User: The target is cytochrome b-c1 complex subunit 7 from Cyberlindnera jadinii.

Target sequence: MASHTSIVKAGDFILRTPVLRSIFVPAAKLFCAYSGYRQLGLKFDDLIHEENPTVQKALSRLPKDEIYARNFRMLTAAQCGITHHLLSADKALKPSEDTPYLLPYLLELEAEAAERVELDNVEVAK

Starting antibody Fv: VH: QVQLVQSGAEVKKPGASVKVSCKASGYNITYRWMHWVRQAPGQGLEWMGYIFPALGETKYNEKFKGKATMTSDTSASTAYMELSSLRSDDTAVYYCARSYRSGRPAFAYWGQGTTVTVSS VL: DIVMTQSPSTLSASVGDRVTITCKASQSIDDDLAWYQQKPGKAPKLLISDATTLQSGVPSRFSGSGSGTEFTLTISSLQPDDFATYFCQQYDYSPRTFGQGTKLEIK

What is the site like?

Model: It spans two mostly helical stretches of the target. VH sits on one, which runs from nonpolar P100, L103, P104 and L107 to acidic E108, E112 and E115. VL meets the other at K64, D65 and Y68. Numbering is sequential along each chain, and residues without a VH or VL label belong to the target. All structures and binding effects here are computed and would need confirming by experiment.

User: Take the best design so far as the parent sequence each time. Does the VH Y31H mutant retain less affinity than the parent sequence?

Model: Yes, it is predicted to retain less. In CDR-H1, VH Y31 rests against target F13, L107 and A111, while histidine reaches only L107. Other VH residues take up contact with F13, but the larger, less polar ring seems to suit this hydrophobic patch better. The tyrosine stays.

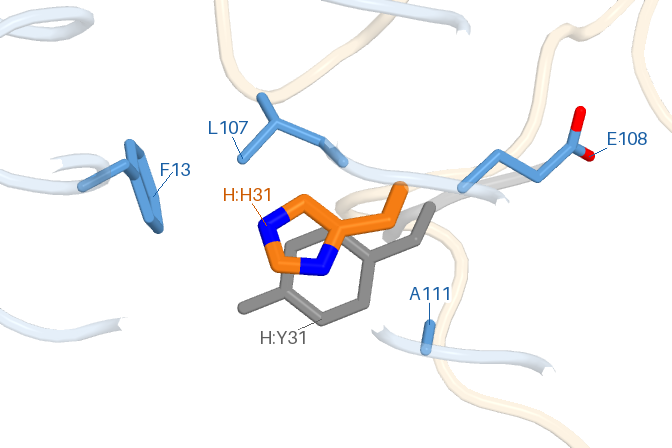
VH Y31H beside target F13, L107, E108 and A111, with the old side chain gray, the new one orange and target residues blue. Dashes in these pictures mark polar contacts in a single prediction; only those that persist from model to model count as bonds in the text.

User: Does VL Y93D disrupt association with the target?

Model: Yes, predicted association is disrupted, and the edit is dropped. The CDR-L3 tyrosine lies against target K64 and Y68. Aspartate gives up that packing and brings a negative charge close to target D65, which probably repels it.

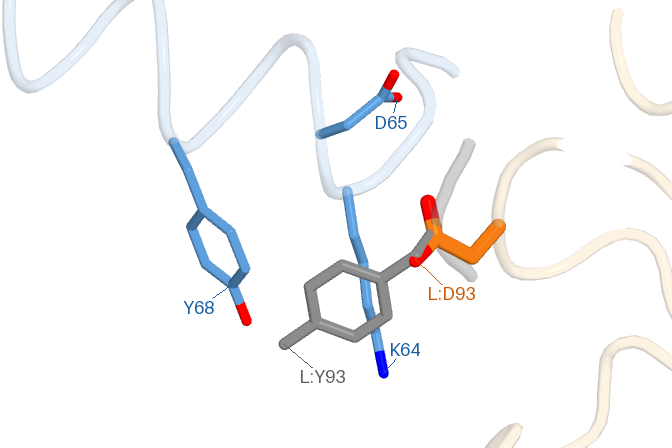
VL Y93D with target K64, D65 and Y68.

User: Rate VH W33F as positive, negative or null for affinity.

Model: Positive, by prediction. Either ring sits against target P104, Y105 and E108, but with phenylalanine the backbone also hydrogen bonds to E108, while VH R32 loses its salt bridge to that residue. The smaller ring may let CDR-H1 settle more favorably against the helix. VH W33F joins the parent sequence.

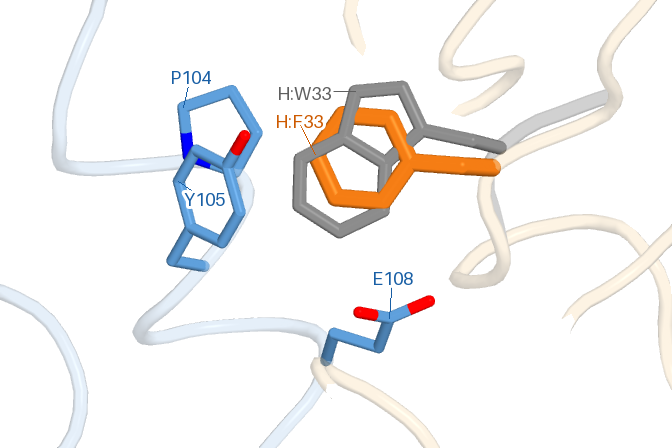
VH W33F with target P104, Y105 and E108.

User: Does the VH S102E mutant hold less affinity than this new parent sequence?

Model: Yes, its computed affinity is lower. In CDR-H3, VH S102 touches target E108 and hydrogen bonds to E112 and, through the backbone, to R61. Glutamate trades all this for a salt bridge to target R116. An acid is probably unwelcome so near E108 and E112, and the edit is left out.

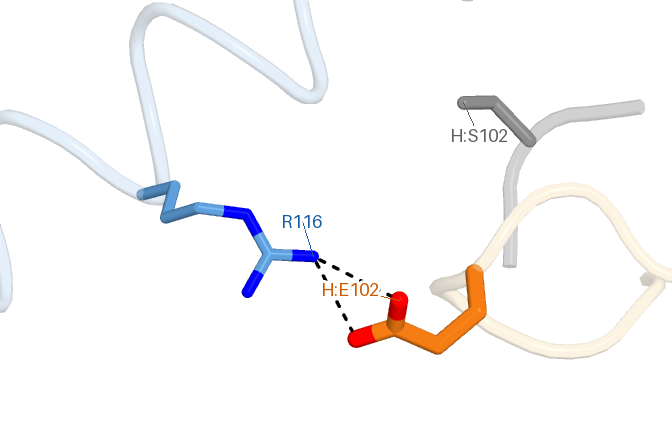
VH S102E with target R116, the old binder overlaid on the new pose.

User: Does VH S102R + VL S94N disrupt association?

Model: No, modelled association is about the same. Arginine keeps the backbone hydrogen bond to target R61 but loses serine's contacts with E108 and E112. Asparagine, like VL S94, touches target P63 and makes a backbone hydrogen bond to D65. Their separate effects are unknown, and neither is carried forward.

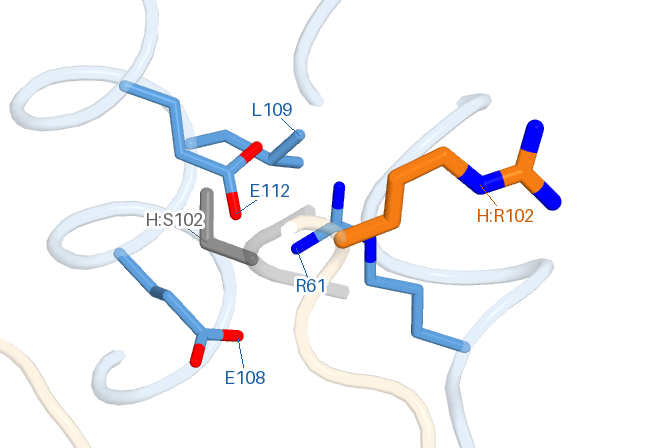
VH S102R with target R61, E108, L109 and E112.

User: How does VH G103Y + VL S94Y rate for affinity: positive, negative or null?

Model: Negative, in the prediction. VH G103 only grazes target R61 and E108, whereas tyrosine hydrogen bonds to K57 and lies against K57, L109 and V124. VL Y94 keeps serine's contacts and adds a hydrogen bond to target Y105. However, VH F33 loses its bond to E108, and VL Y93 leaves Y68. The added bulk may shift the fit, though neither edit can be blamed alone. Both are discarded.

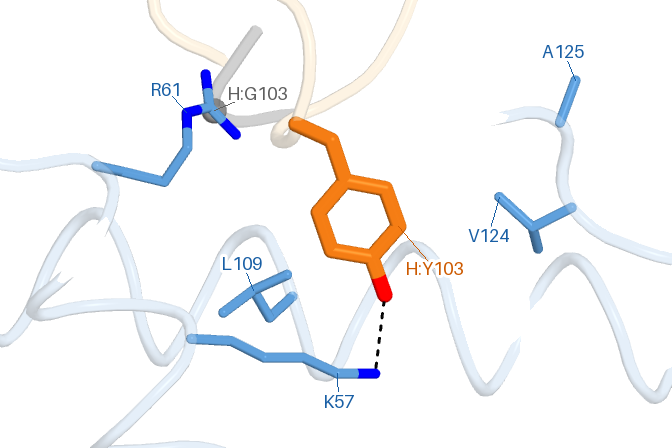
VH G103Y with target K57, R61, L109 and V124, the old binder overlaid on the new pose.

User: Does the VH R32V mutant retain less affinity than the parent sequence?

Model: No, it is expected to retain about the same. Arginine leans on target E108 and forms a salt bridge with E115, while valine makes no lasting contact. New interactions may compensate: VH Y31 hydrogen bonds to target D12 and R16, and VH K59 pairs with D65. The arginine stays, but its salt bridge appears dispensable.

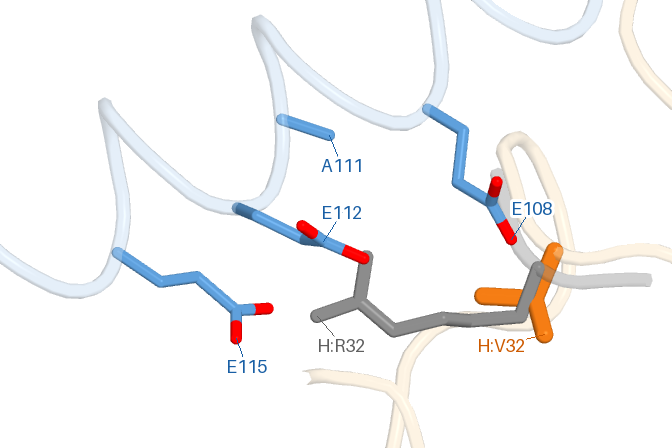
VH R32V with target E108, A111, E112 and E115.

User: Is association disrupted by VL Y93T?

Model: No, it is predicted to be essentially unaffected, so the parent sequence stands. Threonine touches target D65 in place of tyrosine's K64 and Y68. Since the ring can go at little cost, the earlier setback with aspartate more likely reflects its charge.

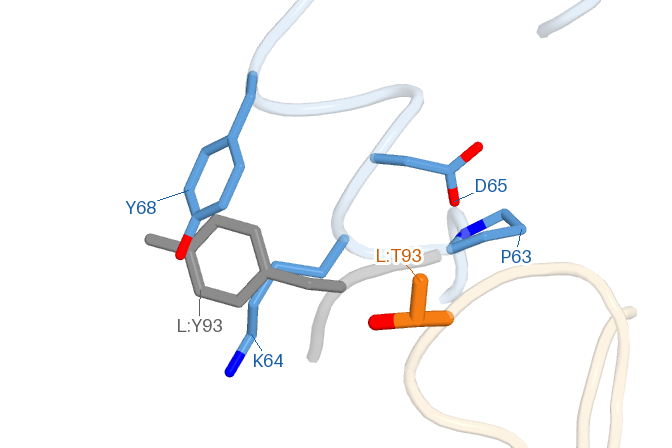
VL Y93T with target P63, K64, D65 and Y68.

User: Rate VH F33W + VL S94T as positive, negative or null.

Model: Negative for computed affinity, so the pair is not kept. Tryptophan covers target P104, Y105 and E108 as phenylalanine does, but lacks the backbone bond to E108. Threonine adds a hydrogen bond to target D65 and loses contact with P63. The earlier comparison of the two rings points to tryptophan as the likely cause, while threonine's own effect is unresolved.

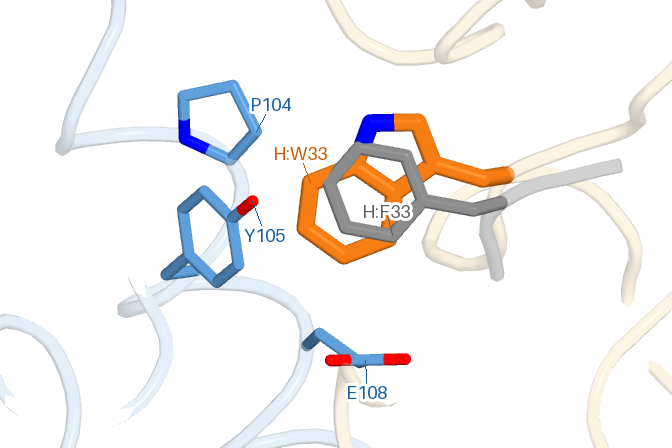
VH F33W with target P104, Y105 and E108.

User: Does the VH S102A mutant keep less affinity than the parent sequence?

Model: No, it is predicted to hold more. Alanine preserves the backbone hydrogen bond to target R61, replaces serine's bond to E112 with a backbone one, and extends the packing from E108 to L109 and E112. A methyl group probably nestles well against the leucine and the carbon stems of the glutamates. VH K59 also pairs with target D65, although VH R101 comes near the similarly charged R61. VH S102A enters the parent sequence.

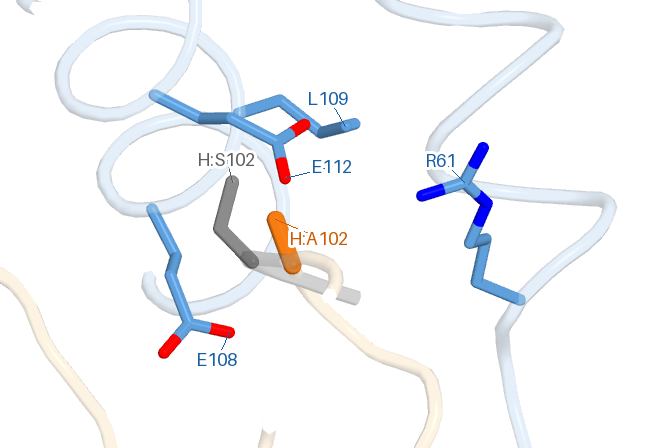
VH S102A with target R61, E108, L109 and E112.

User: Does VH G103V disrupt association?

Model: No, computed association hardly changes. In the current parent sequence, the glycine makes a backbone hydrogen bond to target E108. Valine instead touches K57 and makes a backbone bond to R61, while VH A102 loses its own bond to R61 and its packing against E112. Gains and losses seem to cancel, and glycine remains.

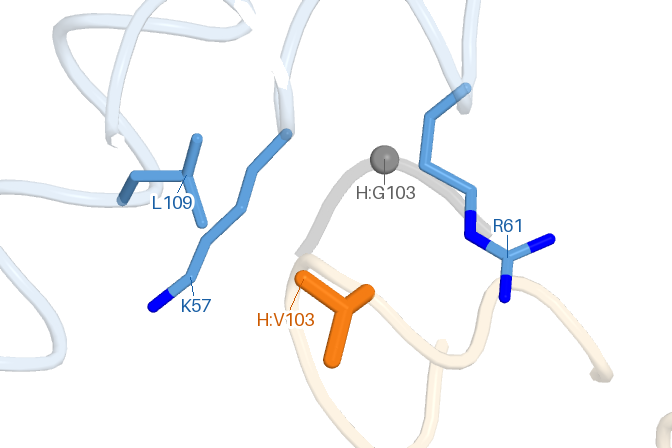
VH G103V with target K57, R61 and L109, the old binder overlaid on the new pose.

User: Is VH E57Y + VL S94T positive, negative or null for affinity?

Model: Slightly positive, as modelled. In CDR-H2, VH E57 touches only target P100, whereas tyrosine covers T99 too, and aromatic rings generally sit well against proline. VL T94 keeps the backbone bond to target D65 and adds another hydrogen bond to it, while giving up P63. The salt bridge from VH K59 to D65 is lost. Both edits pass into the parent sequence, with the small gain assignable to neither alone.

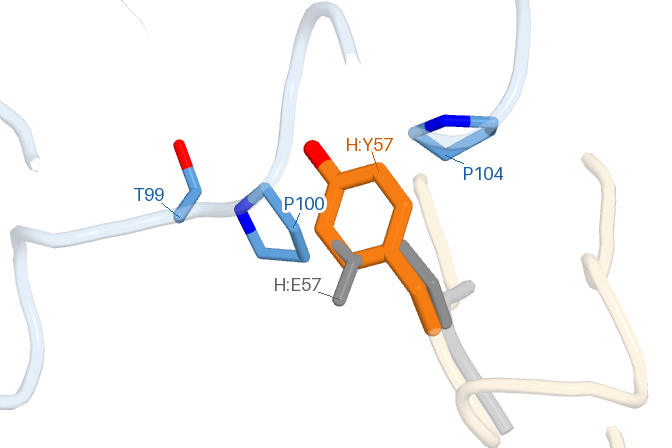
VH E57Y with target T99, P100 and P104.

User: Does the VH R32H mutant retain less affinity than that parent sequence?

Model: No, predicted affinity is about level. Histidine still rests against target E108 and replaces arginine's salt bridges to E108 and E115 with hydrogen bonds. As with valine, a positive charge looks optional here despite the acidic surroundings. The edit is not adopted.

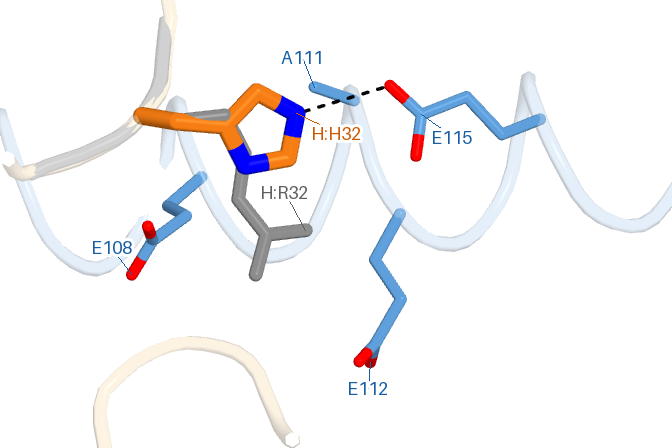
VH R32H with target E108, A111, E112 and E115.

User: Does VL T94K disrupt association?

Model: Yes, slightly, according to the prediction. Lysine keeps the backbone bond to target D65, lies against P63 and D65, and forms salt bridges with D65 and E66, but loses threonine's additional hydrogen bond. These contacts do not readily explain the decline. Perhaps the cost of desolvating and ordering a long, charged side chain outweighs them. Threonine stays.

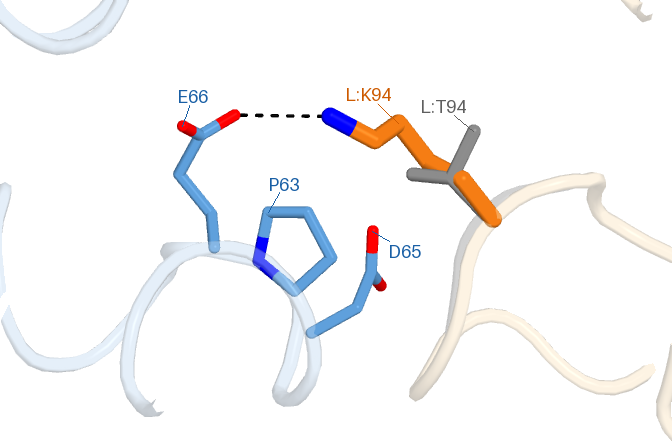
VL T94K with target P63, D65 and E66, the old binder overlaid on the new pose.

User: Rate VL Y93T on the current parent sequence: positive, negative or null?

Model: Null is the expectation, as before. Tyrosine now touches only target K64, and threonine exchanges that for D65, while VL R96 gains contact with P63. The position again seems to tolerate a small neutral residue, and the parent sequence is unchanged.

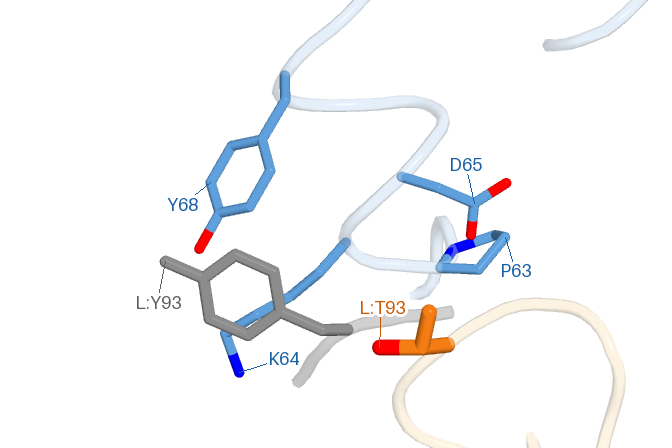
VL Y93T with target P63, K64, D65 and Y68.

User: Does the VH F33W + VH A102S mutant retain less affinity than the parent sequence?

Model: Yes, it is computed to retain less. Tryptophan stays against target P104 and Y105 but loses both the packing and the backbone bond at E108. Serine bonds to R61 and touches E108, without alanine's contacts at L109 and E112. This agrees with the earlier single edits at both positions, and neither reversal is kept.

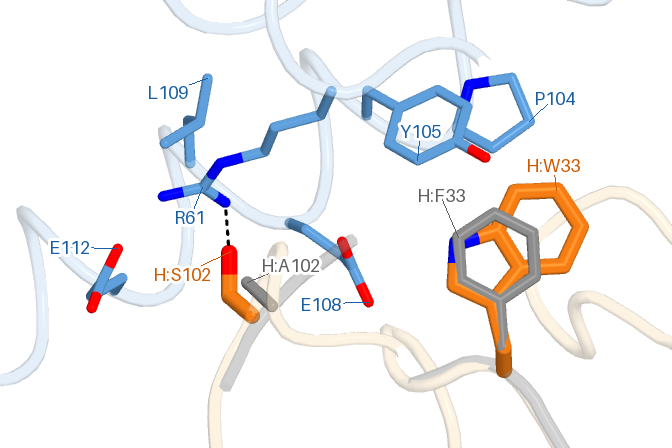
VH F33W + VH A102S with target R61, P104, Y105, E108, L109 and E112, the old binder overlaid on the new pose.

User: Which design ranks best overall?

Model: The one carrying VH W33F + VH E57Y + VH S102A + VL S94T. It is predicted to be far better than the start, and its interface is modelled with confidence.

Final sequence: VH: QVQLVQSGAEVKKPGASVKVSCKASGYNITYRFMHWVRQAPGQGLEWMGYIFPALGYTKYNEKFKGKATMTSDTSASTAYMELSSLRSDDTAVYYCARSYRAGRPAFAYWGQGTTVTVSS VL: DIVMTQSPSTLSASVGDRVTITCKASQSIDDDLAWYQQKPGKAPKLLISDATTLQSGVPSRFSGSGSGTEFTLTISSLQPDDFATYFCQQYDYTPRTFGQGTKLEIK

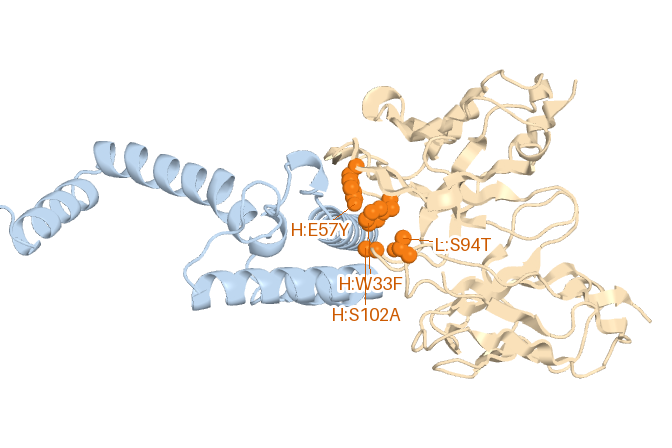
The whole final complex, with the target pale blue, the binder pale orange and side chains that differ from the start as orange spheres.

User: What does this target want from a binder?

Model: The predictions favor a close fit along the target helix around E108. That means phenylalanine over tryptophan at VH 33, against P104, Y105 and E108, and alanine over serine at VH 102, against E108, L109 and E112. Both combine nonpolar packing with backbone hydrogen bonds. Tyrosine is preferred to histidine at VH 31, near L107. VH F52 and VH L55 cover the nonpolar surface around P104, and VL D30 and VL D92 pair with K64, though no mutant tests these positions.

Tyrosine at VH 57 and threonine at VL 94 are modestly favored as a pair. There is latitude for valine or histidine at VH 32, valine at VH 103 and threonine at VL 93.

The predictions disfavor acids at VH 102 and VL 93, both close to acidic target residues, as well as tyrosines at VH 103 and VL 94 together and, mildly, lysine at VL 94. On this charged surface, they favor well-fitted side chains over extra salt bridges.